# Reading a minibinder's interface with UPF0102 protein AMJ77_05700

The starting design is an 87-residue minibinder that lays two helices against its target, the Chloroflexota UPF0102 protein AMJ77_05700. All structures and outcomes here are computed, so every statement about binding is a prediction, not a measurement.

Target sequence: MKPGRRDLGAFGERVAAAHLEAKGYRIRARNFRCREGEIDIVAEDGDSLVFVEVRTRRGDAFGSPAESVTEAKERRLLTVARAYLQQHNDVPPNQRIDVVAVKLSRGRLLVVEHIEGAIADRELD

Starting binder: SSEDVLEEILDILISNAPKMEMSIILDIMEAFNEIGESVKEGDGEALEKTIDKLLKVLSKVPKDIRDKLIEGLENFLAKLFEEKAKR

Modelled complex:
């Protein structure tokens, strides 16, 4: 039985969380949602609060770089990140948005790319 | 092909991921990658060690999933050696 799109997305998010934990991050929340959208993972990396967009793809990606985020998606991520900050007072002083690309392919089952600061943190101010 | 078998193994892992710890899933995936490399390089000692490690990890997996992954391992090894013999 072939897994569906939701199974793939959930799998990719679990991989990303494991990757972050192996790097020493502490996961604060998964699938944080507000009216304007969602953030896949909220984590701490020392003195930084990190909002993580997880992108999962399977097979040979055709012309879609995993490390880039559209301008519209950037704005939505920033809006949700600001909503999180309004709801939580006990956060680290620095904030950034990262992208974690999870690639599942026929030649090598799993490759994880972690792009720190994919969206400039001045945009969060 | 061996890549087709890996694709089937990936389907099994993704579909059954909620039933397994993520660390176990990652260990399984790494073991399959290492097995492929060991056969390609002709490293029989590394191959045997990695298969033993994989089987130990699979003992922690629910039986129905374990049986499918063992069948997948057998199919993967068969395809890998078939492909190596053609070179």
């Amino acid at each position: 039985m072939k897994p569906g799109r939701r199974d793939l997305g959930a799998f990719g998010e679990r991989v990303a969380a494991a990757h972050l934990e192996a790097k020493g991050y502490r996961i604060r929340a998964r699938n944080f949602r507000c009216r304007e959208g969602e953030i896949d993972i909220v984590a701490e990396d020392g003195d930084s609060l990190v909002f993580v967009e997880v992108r999962t793809r399977r097979g040979d990606a055709f012309g879609s770089p995993a490390e880039s985020v559209t301008e519209a998606k950037e704005r939505r991520l920033l809006t949700v990140a600001r909503a999180y900050l309004q709801q939580h007072n006990d956060v680290p002083p620095n904030q950034r948005i990262d992208v974690v690309a999870v690639k599942l392919s026929r030649g090598r089952l799993l490759v994880v790319e972690h792009i720190e600061g994919a969206i400039a943190d001045r945009e969060l101010d | 092909s061996s890549e087709d078998v890996l694709e089937e193994i990936l389907d099994i892992l993704i579909s059954n991921a909620p039933k397994m710890e993520m660390s176990i899933i990652l260990d399984i995936m790494e073991a399959f990658n290492e097995i492929g490399e060991s056969v390609k390089e002709g490293d029989g000692e590394a191959l045997e060690k990695t298969i033993d490690k994989l089987l130990k990890v699979l003992s922690k997996v629910p039986k129905d999933i374990r049986d499918k992954l063992i069948e997948g391992l057998e199919n993967f090894l068969a395809k890998l050696f078939e492909e190596k013999a053609k070179r």

Binder helix 1 runs past target Arg106, Arg58 and Pro3 toward Phe11. Helix 2 covers target Phe11, Val15, Leu109 and Leu110. Each trial alters the running best, initially this design, and every replacement is in the binder.

## Trial 1

What happens with phenylalanine in place of Leu10, lysine in place of Asp11 and leucine in place of Ser15? Leu10 packs against target Arg58 and Leu104, Asp11 touches Pro3 and forms a salt bridge with Arg58, and Ser15 grazes the target's N-terminus.

Result: Predicted affinity decreases sharply, and no reliable pose emerges. Lysine may repel target Arg58, though the three effects cannot be separated.

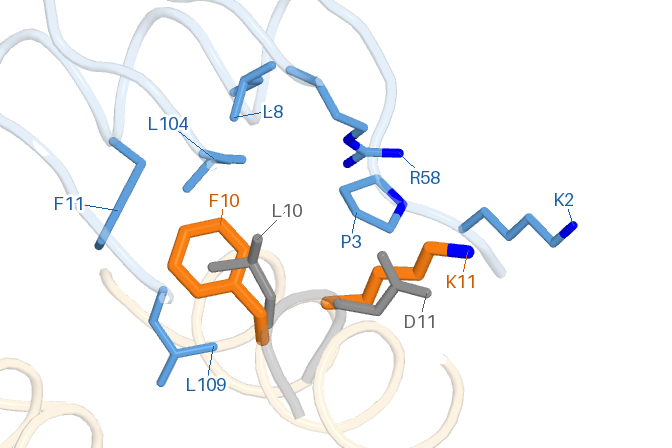
Lysine at 11 and phenylalanine at 10 near target Pro3, Arg58 and Leu104, with old side chains gray, new ones orange and target residues blue. The close-ups each come from a single predicted structure, whose polar contacts are dashed; the description keeps to bonds found in a majority of the models.

## Trial 2

What about tryptophan in place of Asp11 alone, at the contact with target Pro3 and Arg58?

Result: The modelled interaction gets far weaker, with no dependable placement. Lost charge pairing, added bulk or both probably account for it.

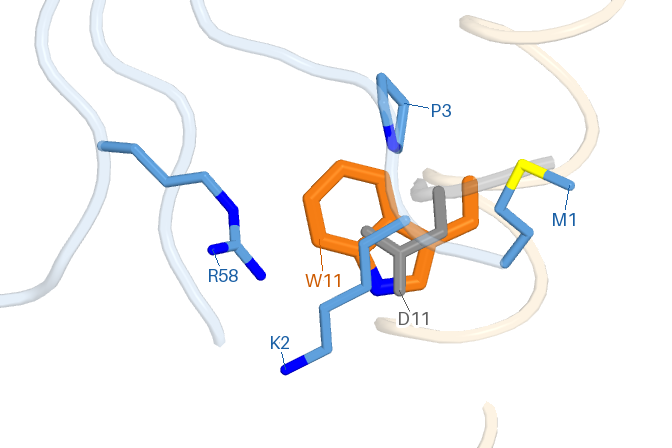
Tryptophan at 11 near target Lys2, Pro3 and Arg58.

## Trial 3

How does helix 1 take tryptophan in place of Glu7, phenylalanine in place of Ile14 and isoleucine in place of Ala17? Glu7 bonds with target Arg58 through charge and a backbone hydrogen bond. Ile14 nestles among target Pro3, Asp7, Leu8 and Phe11, while Ala17 touches Phe11 and makes a backbone hydrogen bond to Arg14.

Result: The design is predicted to bind far worse, and its position is uncertain. Crowding and a lost salt bridge are plausible causes.

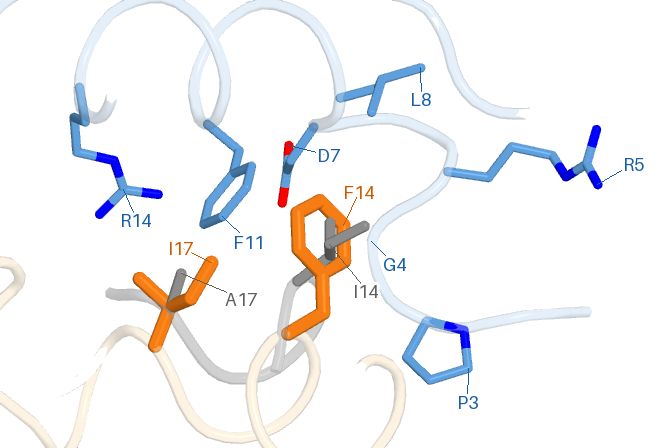
Phenylalanine at 14 and isoleucine at 17 near target Leu8, Phe11 and Arg14.

## Trial 4

What follows from aspartate in place of Asn33, a helix 2 residue that hydrogen-bonds to the backbone of target Leu109?

Result: Predicted affinity increases greatly, and this becomes the running best. Asp33 keeps the bond and packs against target Arg108 and Leu109. Its negative charge likely suits this arginine-rich loop, although no salt bridge appears.

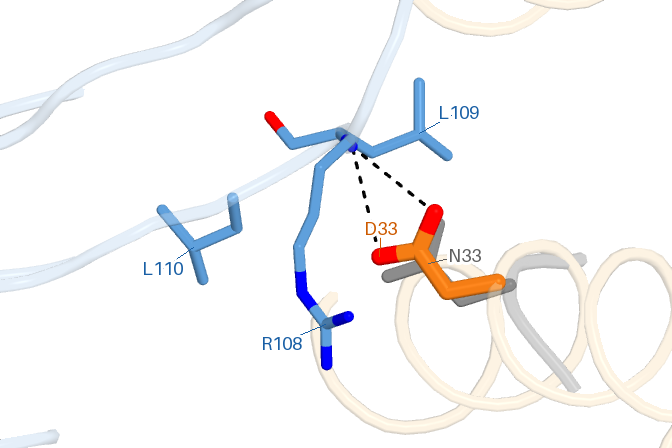
Aspartate at 33 beside target Arg108, Leu109 and Leu110.

## Trial 5

How does tyrosine fare in place of Met22, which lies against target Phe11, Arg14 and Val15?

Result: The modelled interaction gets weaker. Tyrosine keeps those partners and helix 2 gains contacts, but Glu7 loses its backbone bond to target Arg58, and Ile14 leaves target Asp7 and Leu8. The rigid ring may shift the binder at helix 1's expense.

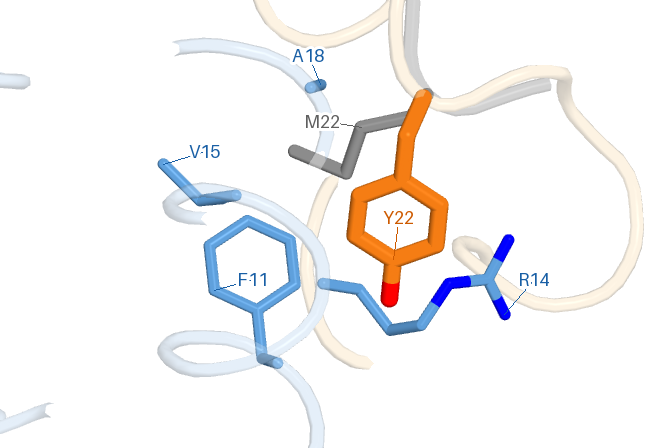
Tyrosine at 22 near target Phe11, Arg14, Val15 and Ala18.

## Trial 6

What does phenylalanine do in place of Ser15, which in the running best hydrogen-bonds to the backbone of target Met1?

Result: Predicted affinity holds about level, and serine stays. The ring rests on target Met1 and Pro3, perhaps compensating for the lost bond.

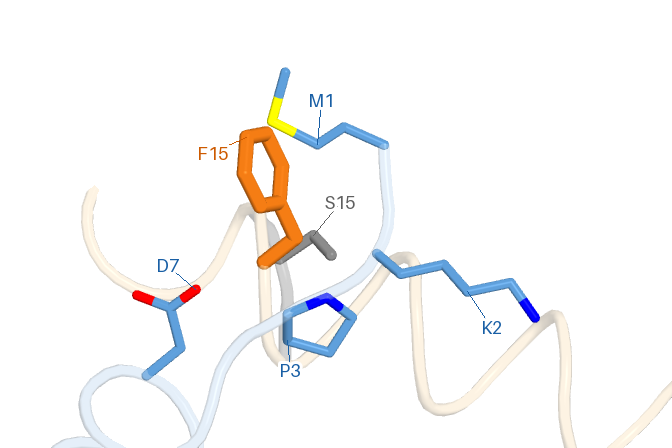
Phenylalanine at 15 near target Met1 and Pro3.

## Trial 7

What about tyrosine in place of Leu6, the helix 1 residue resting on target Leu109?

Result: This design is predicted to bind worse. Tyrosine reaches target Arg106 and Gly107 as well as Leu109, so lost contacts do not explain the decline.

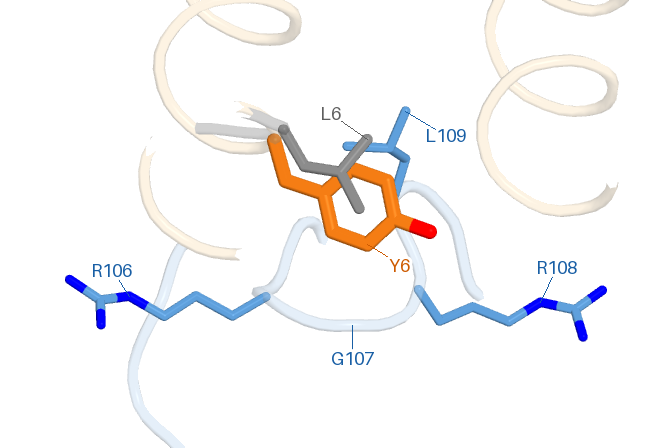
Tyrosine at 6 beside target Arg106, Gly107 and Leu109.

## Trial 8

What comes of aspartate in place of Glu7, glutamate in place of Ser15 and proline in place of Glu21? Glu7 pairs with target Arg58, Ser15 bonds to Met1, and Glu21, in the binder's loop, skims target Arg14.

Result: Predicted affinity decreases. Binder Asp7 retains its bonds to target Arg58 and adds a salt bridge to Lys2, while Pro21 remains peripheral. Glu15 loses the Met1 bond, making it a possible culprit.

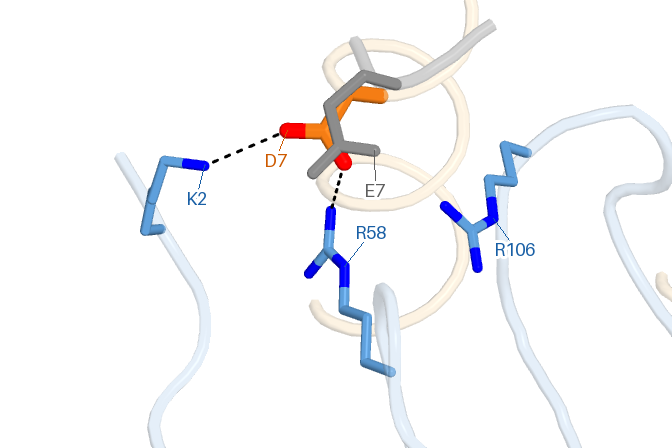
Aspartate at 7 near target Lys2, Arg58 and Arg106.

## Trial 9

How does glutamate alone fare in place of Ser15, the partner of target Met1?

Result: The modelled interaction gets weaker. Glutamate only brushes target Met1 and Pro3, apparently surrendering the hydrogen bond without the packing phenylalanine offers. This could account for trial 8 too.

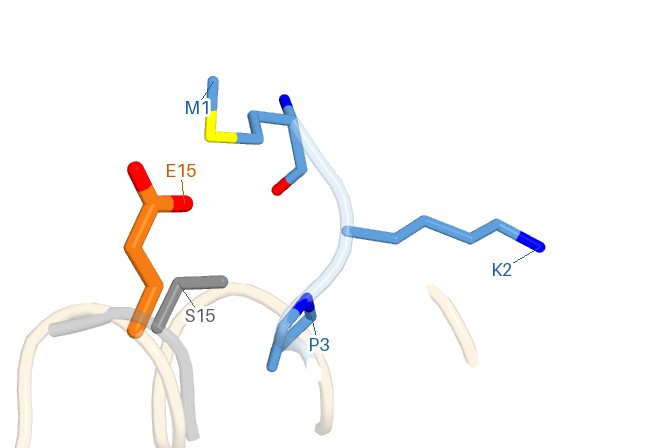
Glutamate at 15 near target Met1, Lys2 and Pro3.

## Trial 10

What happens with tyrosine in place of Asp4, which forms a salt bridge with target Arg106?

Result: Predicted affinity is essentially unchanged, and Asp4 stays. Tyrosine finds no lasting partner, but binder Glu37 gains a salt bridge with target Arg108, possibly offsetting the loss.

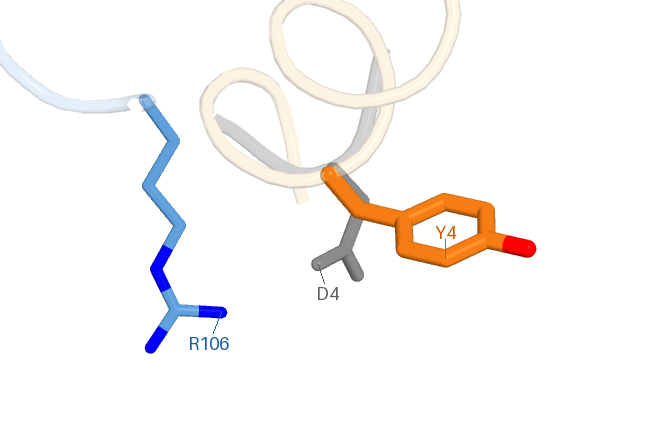
Tyrosine at 4 with target Arg106.

## Trial 11

What about leucine in place of Asp11, tyrosine in place of Met20 and phenylalanine in place of Ile25? Asp11 now pairs with target Lys2 and Arg58 and touches Pro3. Met20 makes a backbone hydrogen bond to target Arg14, and Ile25 contacts Phe11.

Result: The binder is predicted to bind far worse, with no trustworthy pose. Losing Asp11 is again a likely cause, though the new rings may contribute.

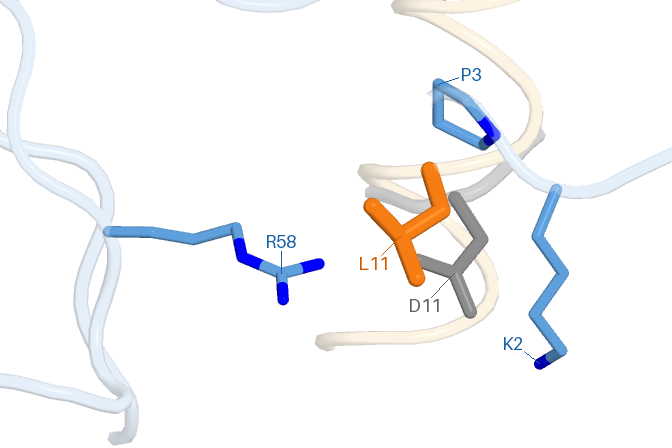
Leucine at 11 near target Lys2, Pro3 and Arg58.

## Trial 12

How do leucine in place of Asp4, alanine in place of Pro18 and tyrosine in place of Met22 combine? Asp4 pairs with target Arg106, Pro18 grazes Arg14, and Met22 covers Phe11, Arg14 and Val15.

Result: Predicted affinity decreases steeply. Tyr22 keeps methionine's partners, but Leu4 and Ala18 scarcely engage the target. Binder Ala17 and Met20 lose their backbone bonds to target Arg14, and Ile14 leaves Leu8. The turn between the helices may have shifted, compounding tyrosine's cost.

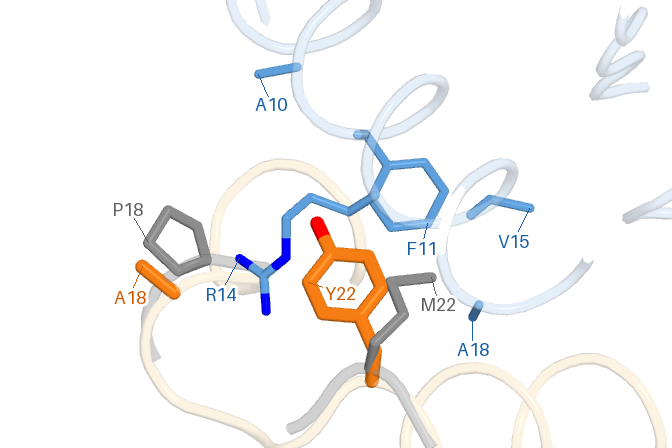
Tyrosine at 22 and alanine at 18 near target Phe11, Arg14 and Val15.

## Trial 13

What does leucine do in place of Phe32, a helix 2 residue only lightly touching target Leu109?

Result: The modelled interaction stays about as strong, and Phe32 remains. Leucine packs against target Leu109, but this edge contact seems to matter little.

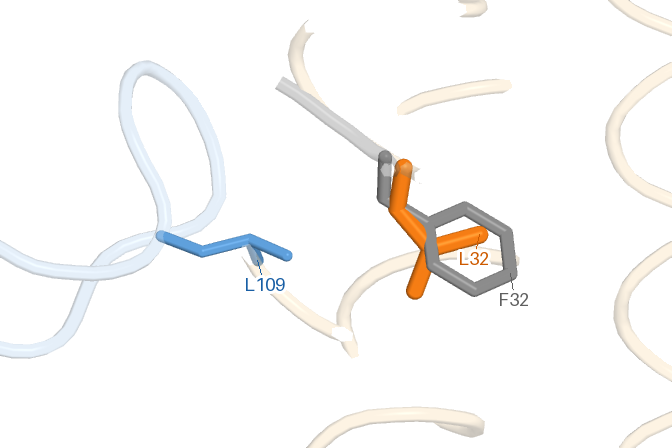
Leucine at 32 beside target Leu109.

## Trial 14

What follows from glutamine in place of Glu3, valine in place of Leu10 and tyrosine in place of Asp33? Glu3 touches target Arg106, Leu10 meets Arg58 and Leu104, and Asp33 lies against Arg108 and Leu109, bonding to the latter's backbone.

Result: The modelled interaction gets much weaker. Gln3 and Tyr33 keep their packing, but the backbone bond disappears, as does Asp4's salt bridge to target Arg106. Val10 hardly reaches the target. Lost charge, bonding and packing probably share responsibility.

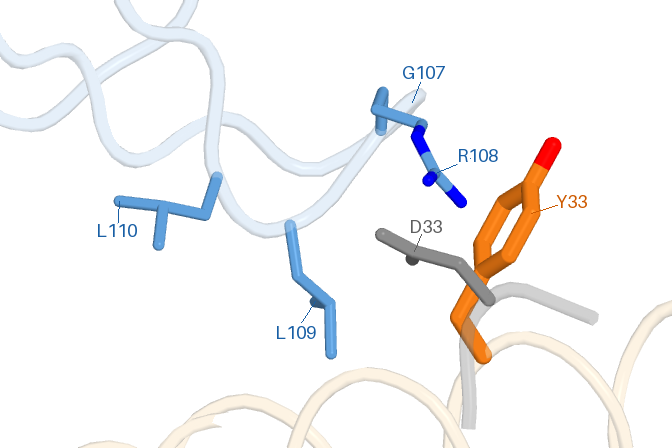
Tyrosine at 33 near target Arg108, Leu109 and Leu110.

## Trial 15

How does methionine fare in place of Leu10, against target Arg58 and Leu104?

Result: Predicted affinity decreases, although methionine adds contacts with target Ser105 and Leu109. The contacts give no explanation, but leucine's shape may simply fit better.

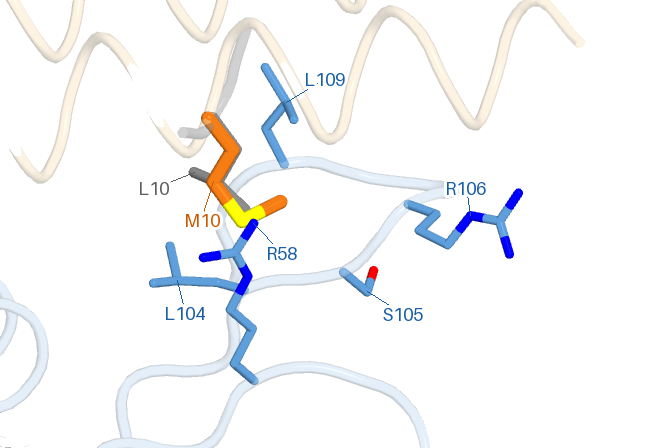
Methionine at 10 among target Arg58, Leu104, Ser105 and Leu109.

## Trial 16

What comes of aspartate in place of Glu7, valine in place of Ile25 and phenylalanine in place of Leu26? Glu7 pairs with target Arg58, Ile25 contacts Phe11, and Leu26 just brushes Val15, Ala18 and Leu110.

Result: The design is predicted to bind better and becomes the running best. Binder Asp7 keeps its bonds to target Arg58 and touches Arg106, Val25 stays on Phe11, and Phe26 settles onto the patch leucine only brushed. Ile14 also reaches target Leu104, and Met22 reaches Ala18. Fuller hydrophobic packing may explain the gain, but no replacement can be credited alone.

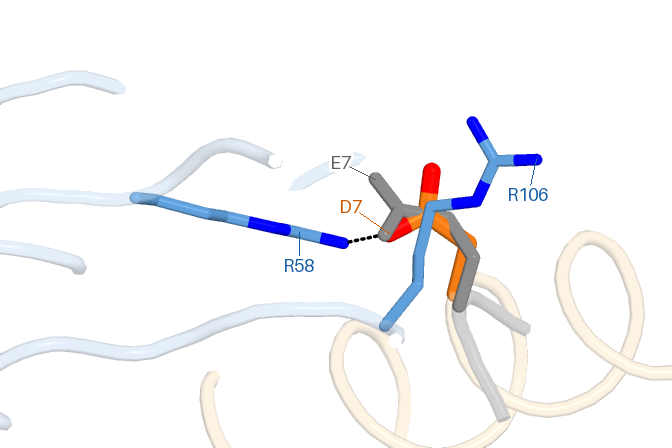
Aspartate at 7 near target Arg58 and Arg106.

## The resulting design

The best design overall carries Asp7, Val25, Phe26 and Asp33. It has a confidently modelled interface and is predicted to bind far better than the start.

Final binder: SSEDVLDEILDILISNAPKMEMSIVFDIMEAFDEIGESVKEGDGEALEKTIDKLLKVLSKVPKDIRDKLIEGLENFLAKLFEEKAKR

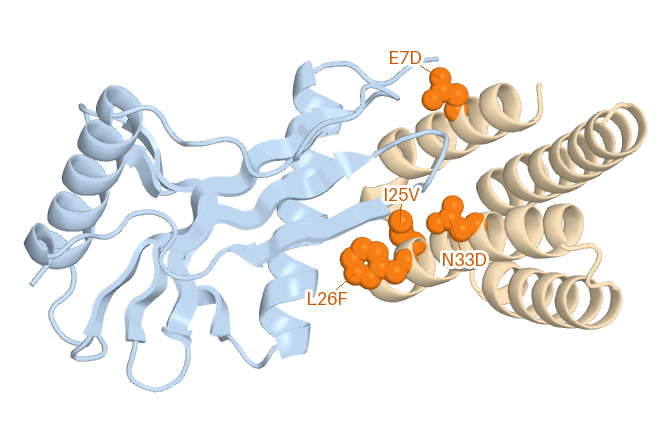
The whole final complex, with the target pale blue, the binder pale orange and side chains that differ from the start as orange spheres.

## What this target wants

The predictions favor acidic binder residues facing the target's arginines: Asp11 and an acid at 7 for Arg58, and Asp33 at the Leu109 backbone near Arg108. Glu3 and Asp4 pair with target Arg106, though Asp4 appears replaceable.

They also favor well-fitted hydrophobic side chains. Binder Leu6, Leu10 and Ile14 cover the surface from target Leu109 through Leu104 to Phe11. Binder Met22, Val25, Phe26 and Met29 cover target Phe11, Val15, Ala18 and Leu110.

The predictions argue against removing Asp11, and against tyrosine at 6 or 22, methionine at 10 and glutamate at 15. Touching more target residues does not by itself raise predicted affinity.